Target, esterase TesA: MRALLLSGCLALVLLTQQAAAQTLLVVGDSISAALGLDTSQGWVALLQKRLADEGYDYRVVNASISGDTSAGGLARLPALLAEEKPALVVIELGGNDGLRGMAPAQLQQNLASMAQKARAEGAKVLLLGIQLPPNYGPRYIEAFSRVYGAVAAQEKTALVPFFLEGVGGVQGMMQADGIHPALAAQPRLLENVWPTLKPLL

Starting minibinder: MTQAEDEQSNKEIIEEYLELKKAKLEDVQNGGEPELSEKAKAILIEVLKEAIEMYEDALAAGDFTVETFNKLIEKIMQLFEDWKAAN

All structures and changes in binding described here were predicted by computer, and none was measured in the lab.

## Mutant 1: Ile73His

Ile73His was predicted to be neutral, so the starting design remained the baseline. Ile73, in the binder's third helix, rested against the target's loop residue Gly101, whereas histidine only grazed Gly101 and neighbouring Arg100. Binder Glu16 also lost its hydrogen bond to the backbone of target Tyr140, at no evident overall cost.

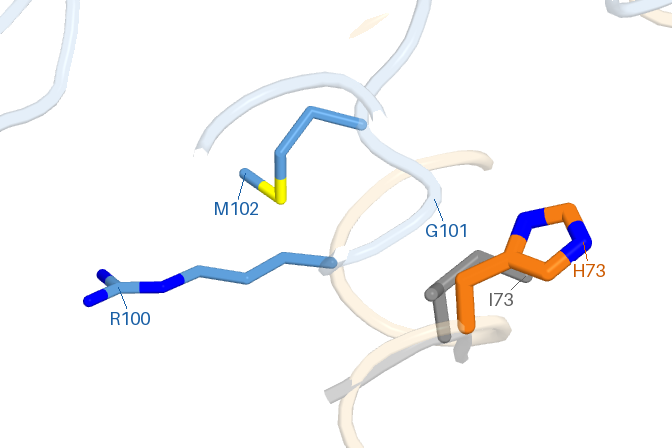
Ile73His, with the old side chain in gray, the new one in orange, and target Arg100, Gly101 and Met102 in blue. In every panel, a dashed line is a polar contact in that particular model; the text follows the consensus of the predictions, so the two can differ.

## Mutant 2: Phe69Leu

Phe69Leu was predicted to be strongly deleterious and was dropped. The phenylalanine, in helix 3, lay against Met102 and Ala103 of the target loop, and with leucine the binder could not be placed reliably. Leucine is also hydrophobic, so this patch probably depended on the size or flat face of the aromatic ring.

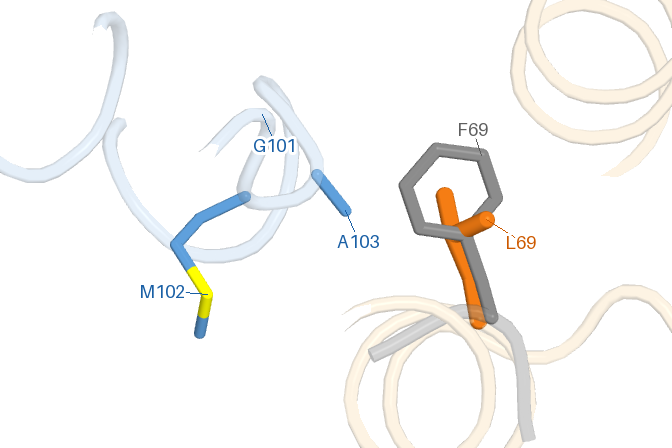
Phe69Leu beside target Gly101, Met102 and Ala103.

## Mutant 3: Glu16Val

The prediction for Glu16Val was severely deleterious, leaving the baseline unchanged. From helix 1, the glutamate ran along target Gly137, Pro138 and Arg139 and hydrogen-bonded to the backbone of Arg139 and Tyr140. A carboxylate suits such a site at the start of a helix, where backbone NH groups lack partners. The mutant gave no trustworthy complex, plausibly because valine's short, nonpolar side chain cannot accept those bonds.

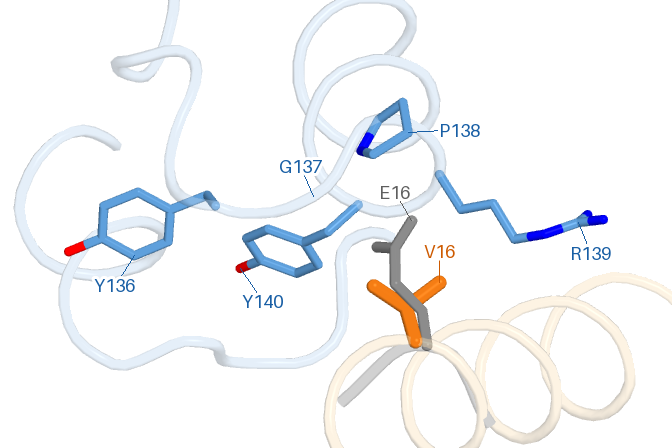
Glu16Val, laid onto the baseline's pose, with target Tyr136, Gly137, Pro138, Arg139 and Tyr140.

## Mutant 4: Ser9Leu

Ser9Leu was predicted to be beneficial, and this mutant became the baseline. The serine in helix 1 hardly reached target Ala143, while leucine packed against it. A longer nonpolar side chain is a natural partner for alanine's methyl group, which may explain the gain. Binder Tyr17 also picked up a hydrogen bond to the backbone of target Gly101.

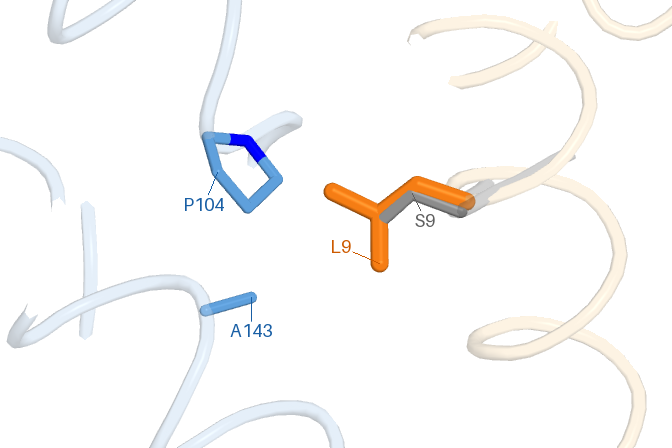
Ser9Leu with target Pro104 and Ala143.

## Mutant 5: Gln29Glu

Gln29Glu came out neutral in the prediction and was not kept. Neither side chain at this helix 1 position made a lasting contact with the target, so the added negative charge presumably had little to act on. Elsewhere, binder Glu16 packed against target Pro138 more consistently than in the baseline.

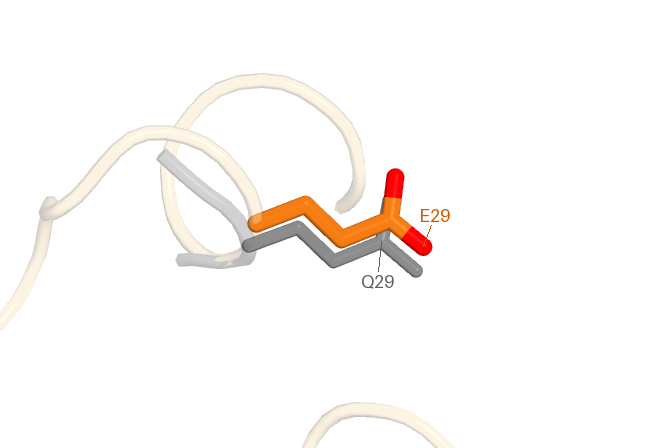
Gln29Glu, with no target residue near enough to be drawn.

## Mutant 6: Met77Phe

A beneficial effect was predicted for Met77Phe, which joined Ser9Leu in the baseline. Both the old and the new side chain reached from helix 3 to target Arg100, so the contacts alone did not explain the improvement. One possibility is that a flat, rigid ring supported the arginine side chain better than flexible methionine did.

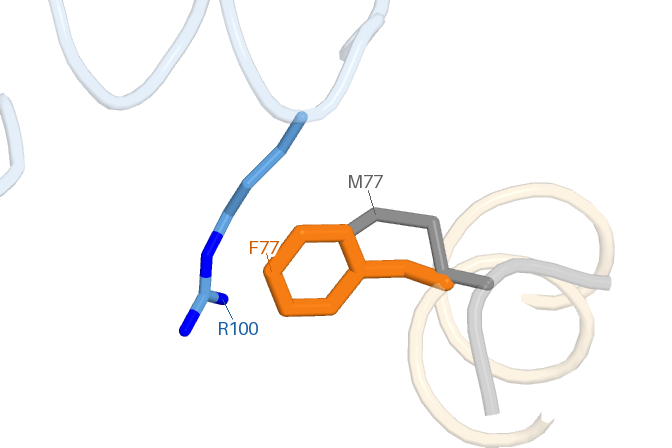
Met77Phe next to target Arg100.

## Mutant 7: Asn10Ile

Asn10Ile was predicted to be deleterious and was set aside. Asn10, in helix 1, only brushed target Ala103 and Pro104, and isoleucine kept no regular contact with the target. So light a touch hardly accounts for the loss, although a polar amide may have suited this edge of the interface better than a branched hydrocarbon.

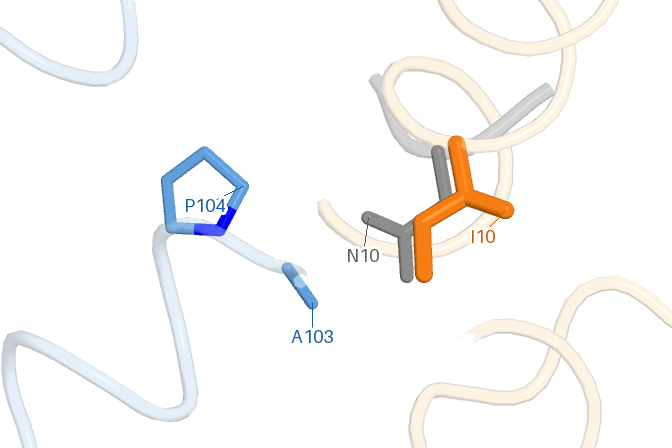
Asn10Ile near target Ala103 and Pro104.

## Mutant 8: Asn70Ala

For Asn70Ala the predicted effect was strongly deleterious, and the baseline kept its asparagine. This helix 3 residue leaned on target Met102 and formed a hydrogen bond to the backbone of Ala103. Alanine, which is shorter and has no polar side-chain group, held neither interaction. The amide probably helped fix the binder against the target loop.

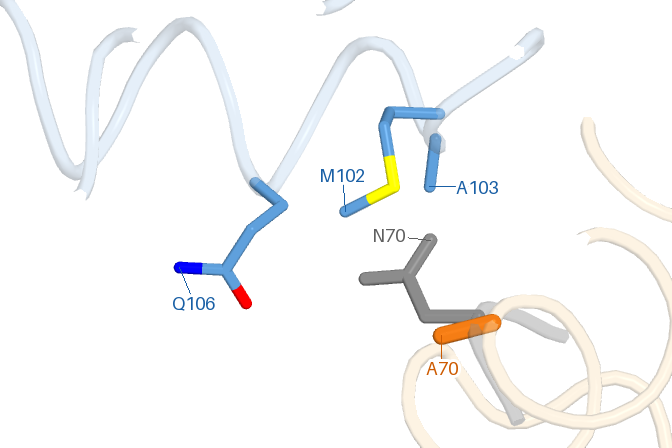
Asn70Ala with target Met102, Ala103 and Gln106.

## Mutant 9: Leu9Ile

Leu9Ile was predicted to be neutral, so leucine stayed. In the baseline, Leu9 of helix 1 packed against target Arg139 and Ala143, whereas isoleucine made only glancing contact with Ala143. The thinner packing carried no clear penalty, suggesting that a bulky aliphatic side chain mattered more here than its exact branching.

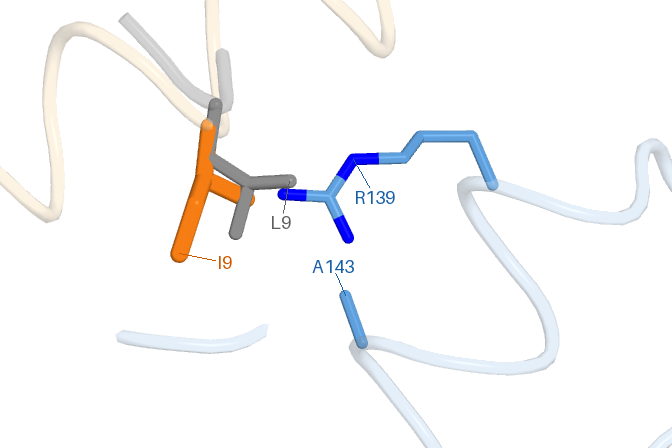
Leu9Ile beside target Arg139 and Ala143.

## Mutant 10: Asn30Glu

The prediction for Asn30Glu was neutral, and the edit was not carried forward. Like its neighbour at position 29, this helix 1 residue had no persistent contact with the target before or after the change. Lying outside the interface probably let it tolerate a longer, charged side chain.

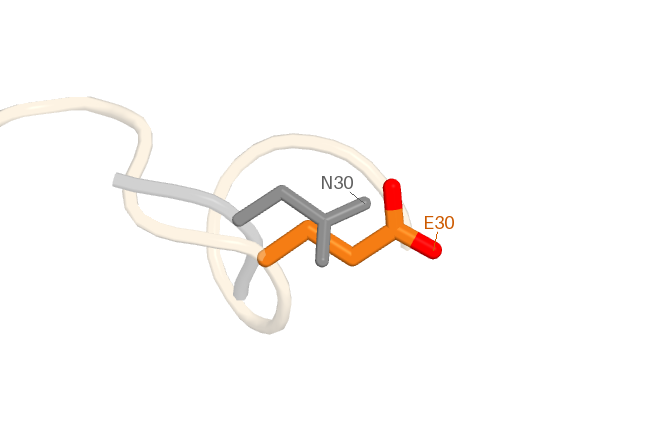
Asn30Glu, with no target residue within drawing range.

## Mutant 11: Asn70Tyr

Asn70Tyr was predicted to be highly deleterious and was discarded. In the baseline, the helix 3 asparagine touched target Met102 and bonded to the Ala103 backbone, but with tyrosine no dependable binding arrangement emerged. Since both a smaller and a much larger replacement fared badly, the position appeared to need asparagine's particular reach and hydrogen-bonding geometry.

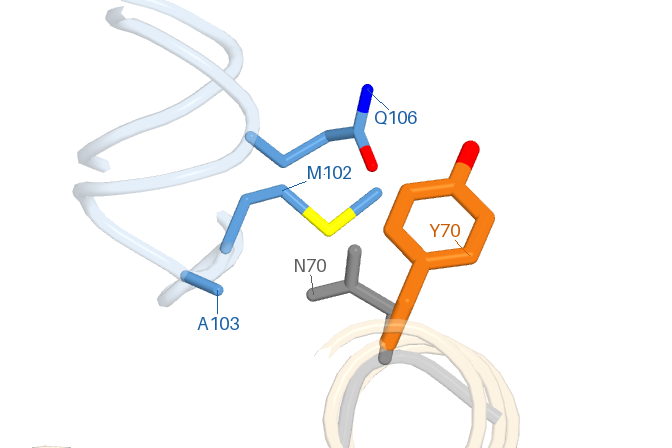
Asn70Tyr alongside target Met102, Ala103 and Gln106.

## Mutant 12: Ile73His

Made on the Ser9Leu + Met77Phe baseline, Ile73His was predicted to be beneficial and was retained. Histidine sat against target Gly101, as isoleucine had. Binder Phe77, one turn along helix 3, gained packing against target Leu99, while binder Tyr17 lost its hydrogen bond to the Gly101 backbone.

The same edit had been neutral in the starting design, so its value seemed to depend on its surroundings. The neighbouring rings of His73 and Phe77 may have settled together against the target, although no mutant separated the influence of Phe77 from that of Leu9.

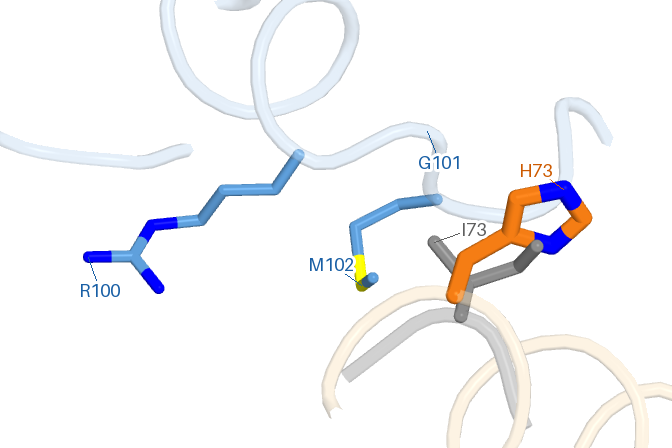
Ile73His with target Arg100, Gly101 and Met102.

## Mutant 13: Asn10Ala

A deleterious effect was predicted for Asn10Ala, and the baseline stood. Alanine gave up the asparagine's faint contact with target Ala103 and Pro104, and binder Asp6, a turn earlier in helix 1, no longer rested on target Ala105. Together with Asn10Ile, this suggested that the amide contributed something that nonpolar side chains, large or small, did not supply.

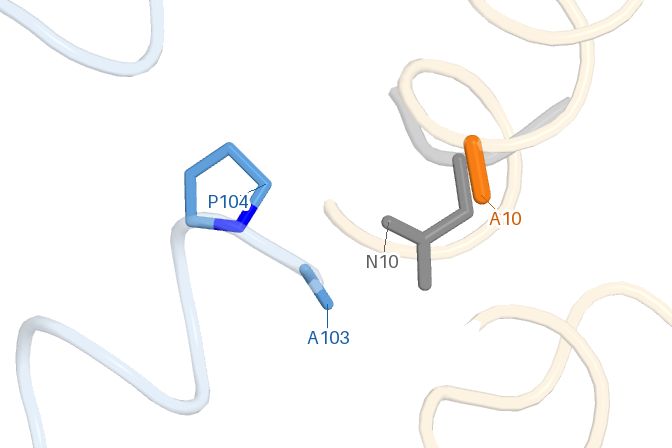
Asn10Ala next to target Ala103 and Pro104.

## Mutant 14: Tyr17Gln

Tyr17Gln was predicted to be beneficial and entered the baseline. The tyrosine in helix 1 had packed against target Tyr140, whereas glutamine formed a hydrogen bond to the backbone of target Tyr136. A slim, flexible amide can reach exposed main-chain groups, and here that bond was apparently worth more than contact between the aromatic residues.

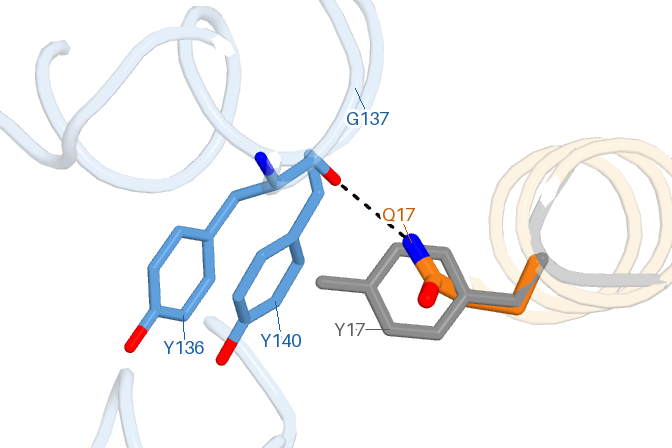
Tyr17Gln with target Tyr136, Gly137 and Tyr140.

## Mutant 15: Asp6Val

Asp6Val was neutral in the prediction, so aspartate remained. Both side chains, near the beginning of helix 1, lay against target Ala105. The contact seemed to call only for a modestly sized side chain, whether charged or not.

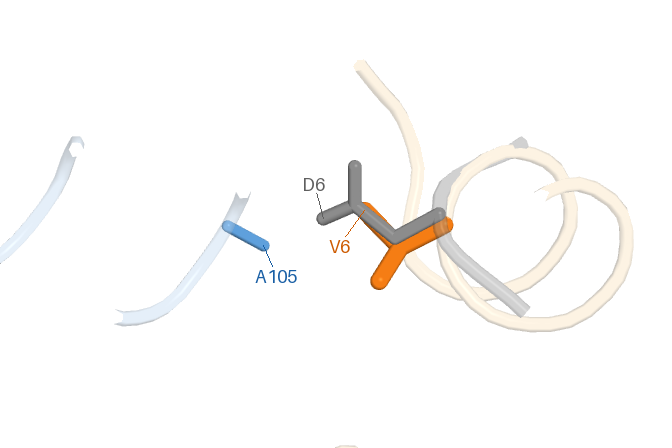
Asp6Val beside target Ala105.

## The final design and what TesA favors

The best design overall was Ser9Leu + Tyr17Gln + Ile73His + Met77Phe. It was predicted to bind far better than the start, and its interface was modelled with confidence.

Final sequence: MTQAEDEQLNKEIIEEQLELKKAKLEDVQNGGEPELSEKAKAILIEVLKEAIEMYEDALAAGDFTVETFNKLHEKIFQLFEDWKAAN

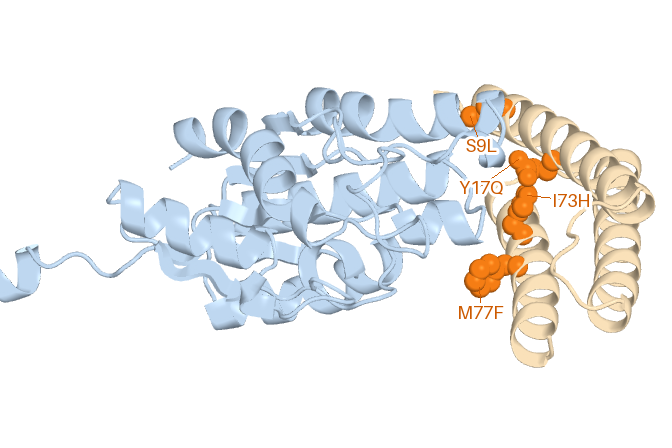
The whole final complex, with the target in pale blue, the binder in pale orange and the side chains that differ from the start as orange spheres.

The predictions favored a binder that used two helices to combine nonpolar packing with hydrogen bonds to TesA's backbone. On helix 1, that meant glutamate at position 16 for the backbone of target Arg139 and Tyr140, glutamine at 17 for the backbone of target Tyr136, leucine or isoleucine at 9 near target Ala143, and asparagine at 10. Binder Ile13 packed against target Pro104 and Tyr140, and binder Glu12 formed a salt bridge with target Arg139, though neither was varied.

On helix 3, the preferred residues were phenylalanine at 69 and asparagine at 70 against target Met102 and Ala103, and phenylalanine at 77 against target Leu99 and Arg100. Histidine at 73, over target Gly101, helped only in the design that already carried Leu9 and Phe77. Binder Val66 on target Ala103 and a salt bridge from binder Glu74 to target Arg100 completed this face, both untested by edits.

The predictions argued most strongly against shrinking binder Phe69 to leucine or giving up the backbone-bonding side chains of Glu16 and Asn70, and less sharply against nonpolar replacements for Asn10. The edits tried at binder positions 6, 29 and 30 were tolerated but offered no predicted gain.